Client: How does a small helical binder grip a site where methionine, leucine and valine lie among acidic and basic residues? It has to cover greasy surface without stranding charges away from water. The target is the core-binding (CB) domain-containing protein from Arthrobacter sp. U41, possibly just one domain of it.

Target sequence: MGQTKSVRAGTYIDPKSAAGMTVAALYELWIDRIKSVGASGRRAATPKTIQGYEWLYARLIKPYWQDYPLSTVTYAGVARWTQNMKGVAGSTASSDTRARASKQLSRMLDHAVGLKVLGVNPAKDSAGGT

Starting minibinder, 64 residues: MSTSEMIRAVFEMIENLFREGEGVGDTLIIVRAVMRLFSKYDSPLARAYLERLRRMEADLEARQ

This is the structural model for those sequences.
């Protein structure tokens, strides 16, 4: 089944979409930006703020999302993950913790829109505009 | 997705931004972020891309 791509025209170039980039790769670029110029681009985040983002990623976002290509992140998928994510003891995380993790993922996806690897933030756009 | 596939996808992203030629300052910040990311990998592919990224950085610096 797995057919190789064969391009016959000498001038045609298949553009590779960077939207195949994973959530893990996006996180690395996003956290680097947070450390250097901050979320708003005006001021680097404090060490405490950075540590909070690192904890939320490692504990809640990474185990579920790290290998997902950005193109496969959907509104419904984010909603389901937010409703069902597990905390330290394996029970559902508190509503505050779920909100913080979901907000961080959305901020990372906003950065992906800024990097032009996504056209819209899928965590905010359930139907491509509503 | 393998490490090599991730490195290629990230490089395609920054190459597209560089080719578009808009937002020189923002693009320079992102080039430097990608350089820091790729420096974490002990990979011939990452090292080869780092050389190309250094050229992009120099070009963008000259245009500021």
């Amino acid at each position: 089944m797995g057919q190789t791509k064969s391009v016959r025209a000498g001038t045609y170039i298949d553009p590779k979409s960077a939207a195949g980039m994973t959530v893990a790769a996006l996180y690395e670029l996003w956290i680097d930006r947070i450390k250097s110029v901050g979320a708003s681009g005006r001021r680097a985040a404090t060490p405490k703020t950075i540590q909070g983002y690192e904890w939320l990623y490692a504990r809640l976002i990474k185990p579920y999302w790290q290998d997902y290509p950005l193109s496969t992140v959907t509104y419904a998928g984010v909603a389901r993950w937010t409703q069902n994510m597990k905390g330290v003891a394996g029970s559902t995380a508190s509503s505050d913790t779920r909100a913080r993790a979901s907000k961080q993922l959305s901020r990372m996806l906003d950065h992906a829109v800024g990097l032009k690897v996504l056209g819209v933030n899928p965590a905010k756009d359930s139907a491509g505009g509503t | 997705m393998s490490t090599s596939e991730m490195i290629r996808a990230v490089f395609e992203m920054i190459e597209n931004l560089f080719r578009e030629g808009e937002g020189v300052g923002d693009t320079l910040i992102i080039v430097r972020a990608v350089m820091r990311l790729f420096s974490k990998y002990d990979s011939p592919l990452a090292r080869a891309y780092l050389e190309r990224l250094r050229r992009m950085e120099a070009d963008l610096e000259a245009r500021q």

Consultant: Every structure and outcome here comes from a computational model, plausible but never measured. Initially, the binder's first helix lays M6, A9, V10, M13 and L17 across a patch that includes target M21, A25, L115 and V117. Its second helix adds I30, A33 and L37. Binder E20, R36 and K40 form salt bridges with target K116, D32 and E28, respectively.

Client: What happens with E to N at position 12 and N to F at position 16, in the binder's first helix?

Consultant: The pair is predicted to destabilize the complex greatly. Binder E12 only grazes target K16 and A18, and N16 has no steady partner. The variant cannot be placed reliably, and those sparse contacts do not explain why.

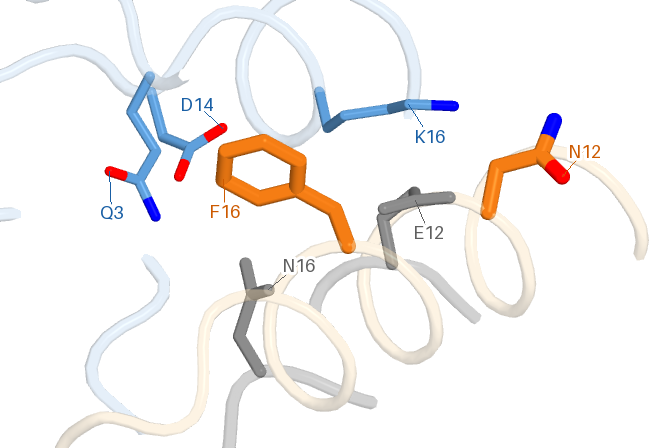
E to N at position 12 and N to F at position 16, with old side chains gray, new ones orange, and target Q3, D14 and K16 blue. Dashes in these pictures mark polar contacts in a single prediction; the discussion ignores those that don't recur across predictions.

Client: And E to I at position 20, with I to D at position 29?

Consultant: That variant underperforms in silico. I20 still rests against target K116 but cannot form glutamate's salt bridge, while D29, in the second helix, gives up a light touch on target R33. The missing charge pair may matter, though neither mutation is isolated.

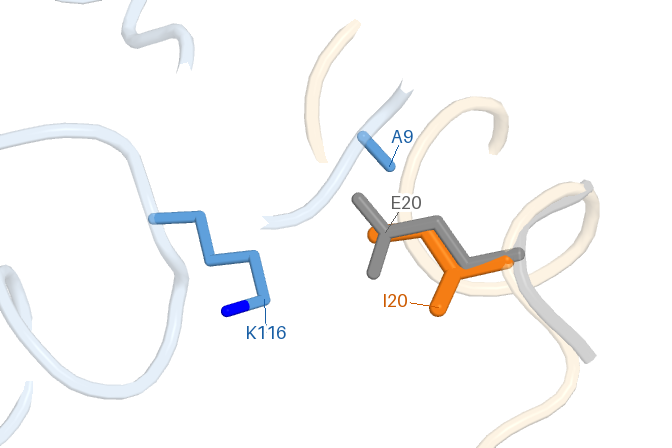
E to I at position 20 near target A9 and K116, with the old binder laid onto the new pose.

Client: How about E to D at position 22 and A to L at position 33?

Consultant: Together they are predicted to be very harmful. Loop residue E22 has no steady contact, whereas A33 sits against target D32. No dependable pose emerges, perhaps because leucine needs more room than the alanine site offers.

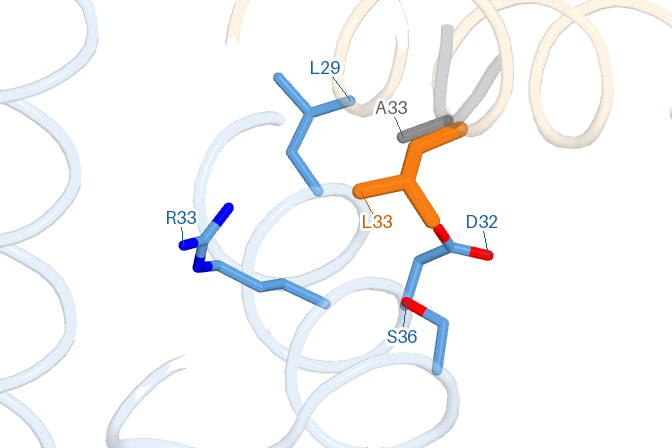
A to L at position 33, overlaid on the earlier pose with target L29, D32, R33 and S36.

Client: What of R to D at position 8 plus R to T at position 36?

Consultant: It underperforms badly in silico. Binder R8 has no lasting target contact, but R36 pairs with target D32. Threonine is short and uncharged, so losing that salt bridge could be why the model cannot settle on a placement.

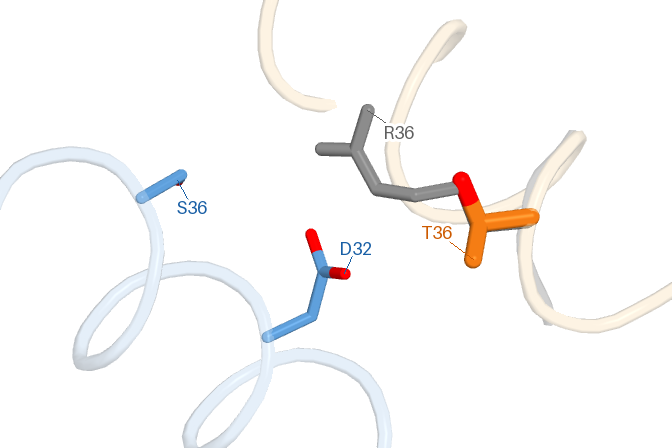
R to T at position 36, overlaid on the earlier pose with target D32 and S36.

Client: Suppose we take R to P at position 36 and L to I at position 37.

Consultant: Strong destabilization is predicted. In the reference, meaning the best design so far, R36 bridges to target D32 and L37 lies against target E28 and L29. The variant has no credible pose. Proline removes the charge and may kink the helix, while isoleucine's branching may alter the fit.

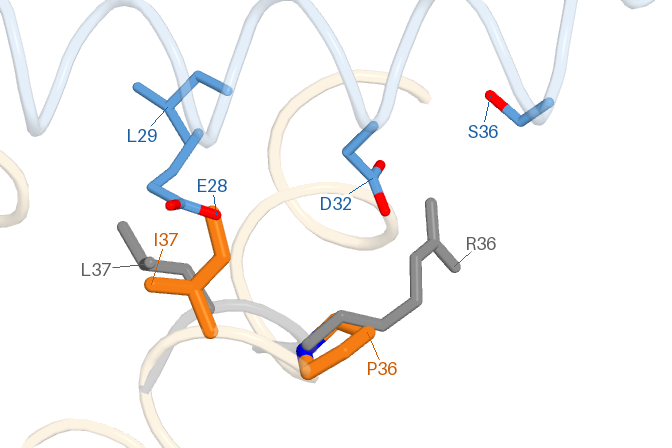
R to P at position 36 and L to I at position 37, overlaid on the earlier pose with target E28, L29 and D32.

Client: What about A to G at position 9 with E to N at position 12?

Consultant: This variant outperforms the reference in silico, and both mutations carry forward. G9 only brushes target G20 and M21, where alanine packs, but N12 now hydrogen-bonds to target D14 and S17. Binder N16 also bonds to D14, and binder M1 reaches target P69. Dropping the methyl group may let the amides approach their partners, although the credit cannot be divided.

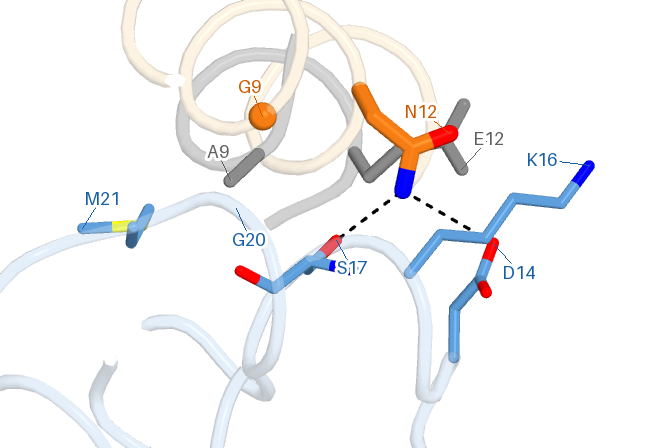
A to G at position 9 and E to N at position 12, with target D14, S17, G20 and M21.

Client: And N to H at position 16, with V to A at position 34?

Consultant: The predicted harm is large. H16 loses the bond to target D14, the binder shifts, and N12 loses its hydrogen bonds too, despite new packing elsewhere. Position 34 skims target L29 either way. The neighboring asparagines may work as a unit.

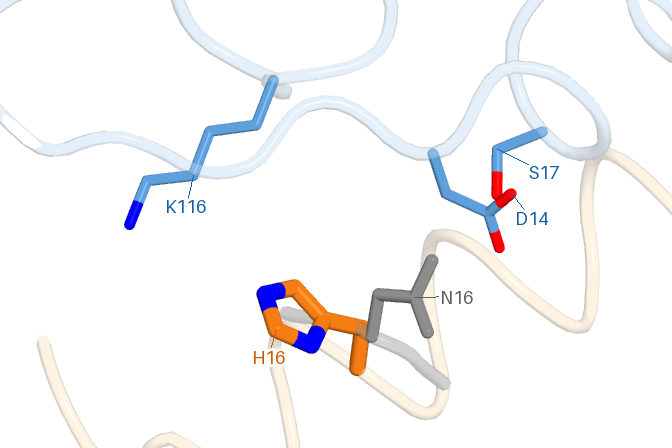
N to H at position 16, with target D14, S17 and K116.

Client: How do E to A at position 5 and M to L at position 13 fare?

Consultant: They are predicted to destabilize the complex severely. E5 hardly meets target G20, but M13 nestles against target M21, L115 and V117 and has a backbone hydrogen bond with S17. The variant's placement is uncertain. Leucine is also greasy, so methionine's reach and flexibility may be what counts.

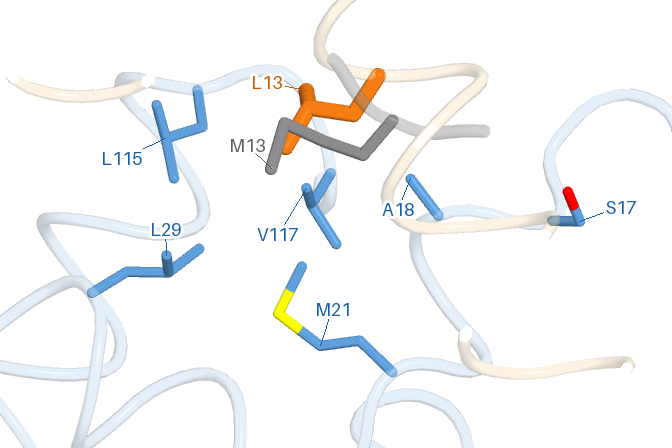
M to L at position 13, with target S17, M21, L115 and V117.

Client: What follows from M to T at position 6 and G to I at position 9?

Consultant: The variant heavily underperforms in silico. T6 keeps little of methionine's contact with target A25. I9 packs against target A18, G20 and M21, yet binder N12 loses its hydrogen bonds, suggesting that bulk at position 9 props the helix away from its polar partners.

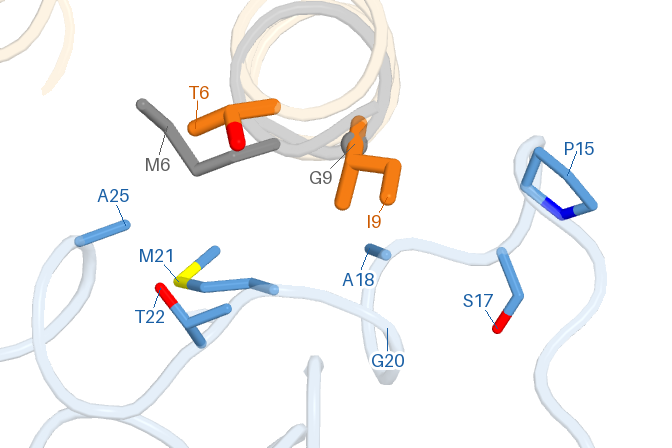
M to T at position 6 and G to I at position 9, with target A18, G20, M21 and A25.

Client: Consider N to E at position 12 and M to D at position 13.

Consultant: That is predicted to be highly harmful, leaving no trustworthy pose. N12's bonds to target D14 and S17 and M13's nonpolar packing are both at stake. Glutamate may repel D14, and aspartate would be costly to bury.

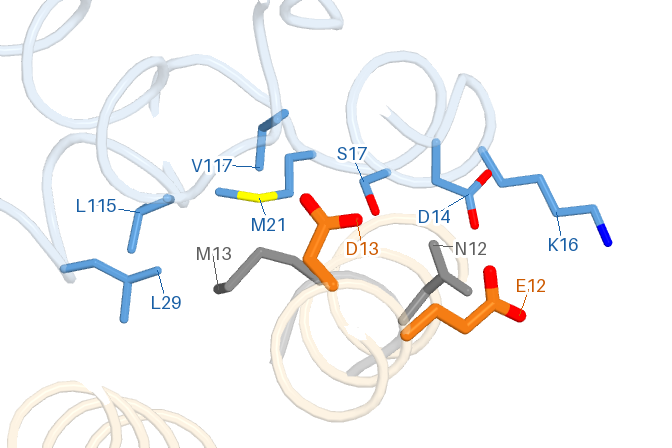
N to E at position 12 and M to D at position 13, overlaid on the earlier pose with target D14, S17, M21 and L115.

Client: And E to P at position 22, with I to A at position 29?

Consultant: In silico, it underperforms by a wide margin. E22 only skirts target K116, as I29 does target R33 and V37, yet the variant finds no convincing arrangement. These contacts do not explain it, though proline might distort the loop.

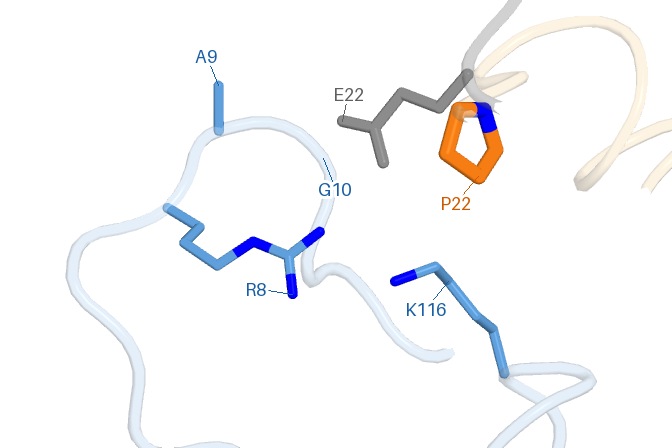
E to P at position 22, overlaid on the earlier pose with target R8, A9, G10 and K116.

Client: What about V to D at position 10 and D to N at position 26?

Consultant: They are predicted to destabilize the complex sharply. In the reference, V10 lightly meets target M21, A25 and L29, and D26 forms a salt bridge with target R33. The variant docks differently, with D10 bonding to target T22 and N26 to the backbone of target T11 and L115. Those new bonds apparently cannot compensate for the original arrangement.

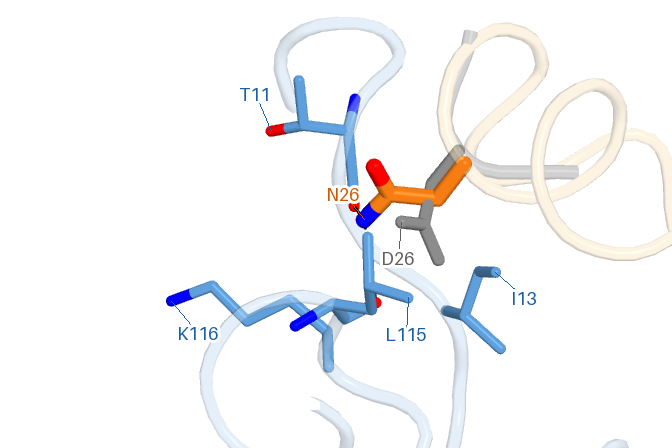
D to N at position 26 near target T11, I13 and L115, with the old binder laid onto the new pose.

Client: How about M to F at position 6 with N to E at position 12?

Consultant: It underperforms markedly in silico. F6 retains contact with target A25, but the pose shifts and binder positions 12 and 16 both lose their hydrogen bonds. Unlike asparagine, charged glutamate cannot donate a side-chain hydrogen bond to target D14, which probably contributes.

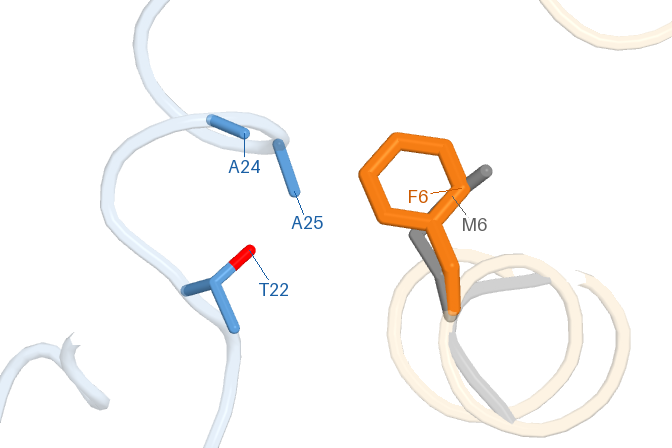
M to F at position 6 near target T22, A24 and A25, with the old binder laid onto the new pose.

Client: And M to W at position 6, with I to Q at position 29?

Consultant: These are predicted to be harmless but no real gain, so the reference stays. W6 extends from target A25 onto G20 and M21, and Q29 leans more firmly on target R33. The binder shifts, losing N12's bond to target S17 and some M1 packing, so gains and losses may cancel.

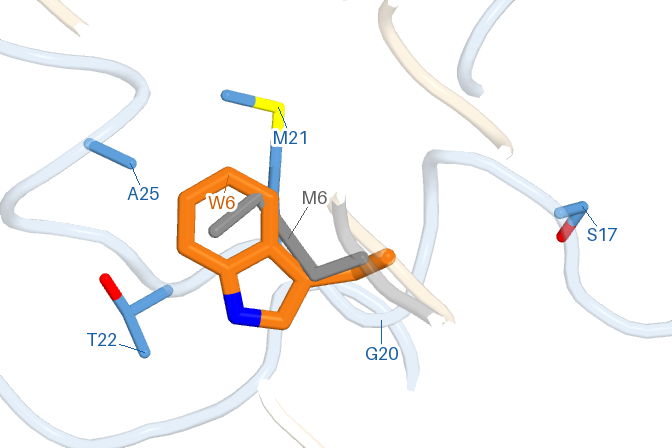
M to W at position 6 near target G20, M21 and A25, with the old binder laid onto the new pose.

Client: What do M to Q at position 1 and E to P at position 20 do?

Consultant: They are predicted to do substantial harm. Q1 keeps target G20 and P69 but loses T22, while P20 no longer meets target K116. Proline lacks a backbone amide hydrogen and may also disturb the end of the first helix.

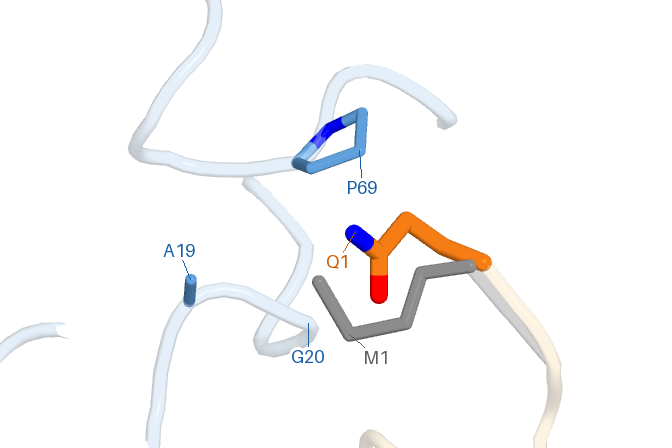
M to Q at position 1 near target A19, G20 and P69, with the old binder laid onto the new pose.

Client: Take E to P at position 5 and I to T at position 30.

Consultant: The pair is predicted to stabilize the complex, and this variant becomes the reference. P5, like glutamate, just grazes target G20, and T30 trades packing against target L115 for light touches on it and R33. Binder M6 gains target T22 as M1 lets go. The contacts offer no clear explanation, though proline is often accommodated near a helix's start.

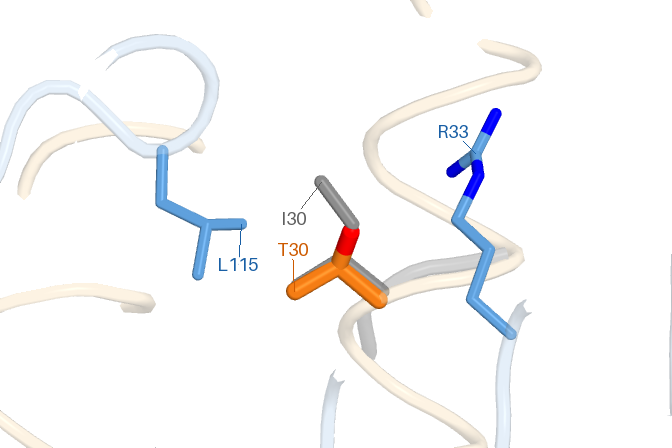
I to T at position 30, with target R33 and L115.

Client: What about M to E at position 13 and N to E at position 16?

Consultant: A large destabilization is predicted, with no reliable pose. One acid replaces the methionine against target L115 and V117, and another replaces the amide bonded to target D14. Charge burial and repulsion are both plausible causes.

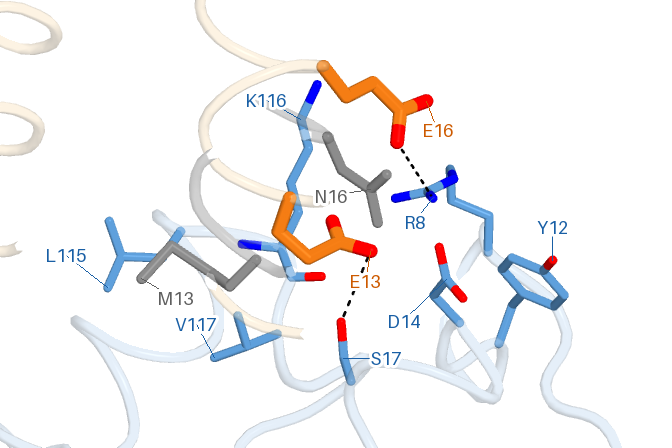
M to E at position 13 and N to E at position 16, with target D14, S17, L115 and V117.

Client: And M to I at position 6, with L to W at position 17?

Consultant: That variant greatly underperforms in silico. I6 keeps target T22 but loses A25. W17 stays on target L115 and bonds to its backbone, but leaves K116. Binder N12 and M13 lose their hydrogen bonds, perhaps because the large ring displaces the helix.

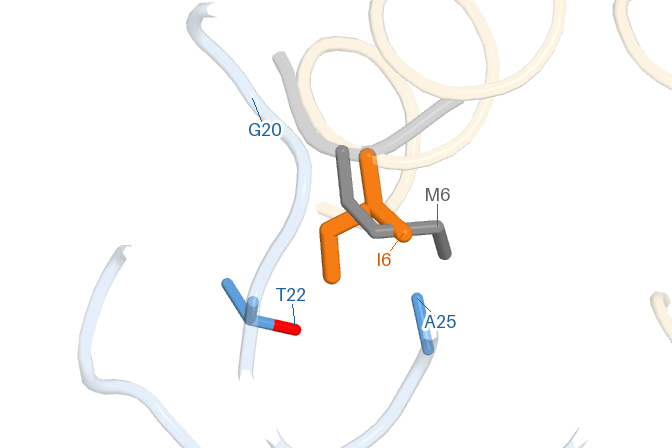
M to I at position 6, with target G20, T22 and A25.

Client: How do M to Q at position 13 and E to Y at position 20 compare?

Consultant: They are predicted to be very harmful, and the binder's placement is unresolved. Glutamine approximates methionine's length but would bring a polar tip to target L115 and V117, while tyrosine cannot reproduce E20's salt bridge with target K116. Either could be responsible.

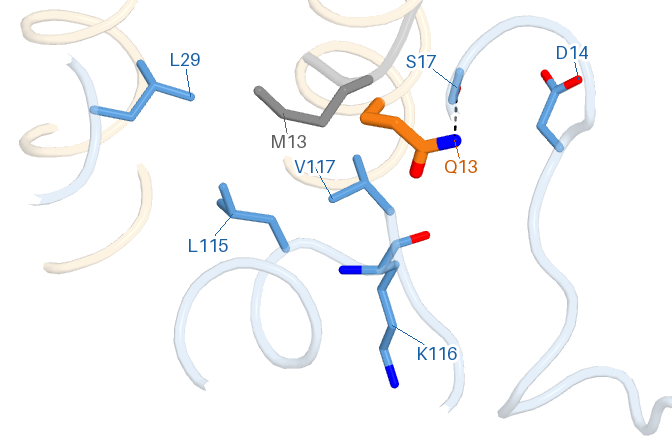
M to Q at position 13, with target S17, L29, L115 and V117.

Client: Which design comes out best overall?

Consultant: The one combining A to G at position 9, E to N at position 12, E to P at position 5 and I to T at position 30. It far outperforms the start in silico, with a confidently predicted interface.

Its sequence: MSTSPMIRGVFNMIENLFREGEGVGDTLITVRAVMRLFSKYDSPLARAYLERLRRMEADLEARQ

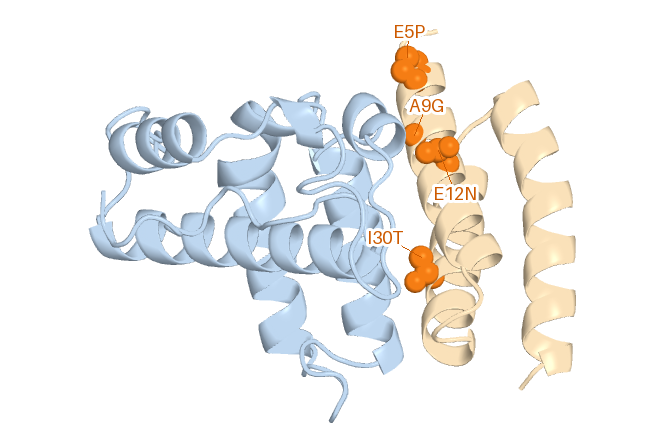
The whole final complex, with the target pale blue, the binder pale orange and side chains that differ from the start as orange spheres.

Client: So what does this target want from a binder?

Consultant: The predictions favor a nonpolar center: binder M6 on target T22 and A25, V10 on M21, M13 and L17 around L115, and V34 and L37 on L29. Beside it they favor amides, with binder N12 and N16 bonding to target D14, and little bulk at positions 9 and 33. Around the edge, binder E20, D26, R36 and K40 complement target K116, R33, D32 and E28, respectively.

Because the mutations come in pairs, single-position rules remain inferences. Still, the predictions argue against replacing M13, putting acids at positions 10, 12 or 16, removing salt bridges, or placing proline at positions 20 or 36. Extra packing appears to be a poor trade when it costs the hydrogen bonds to target D14.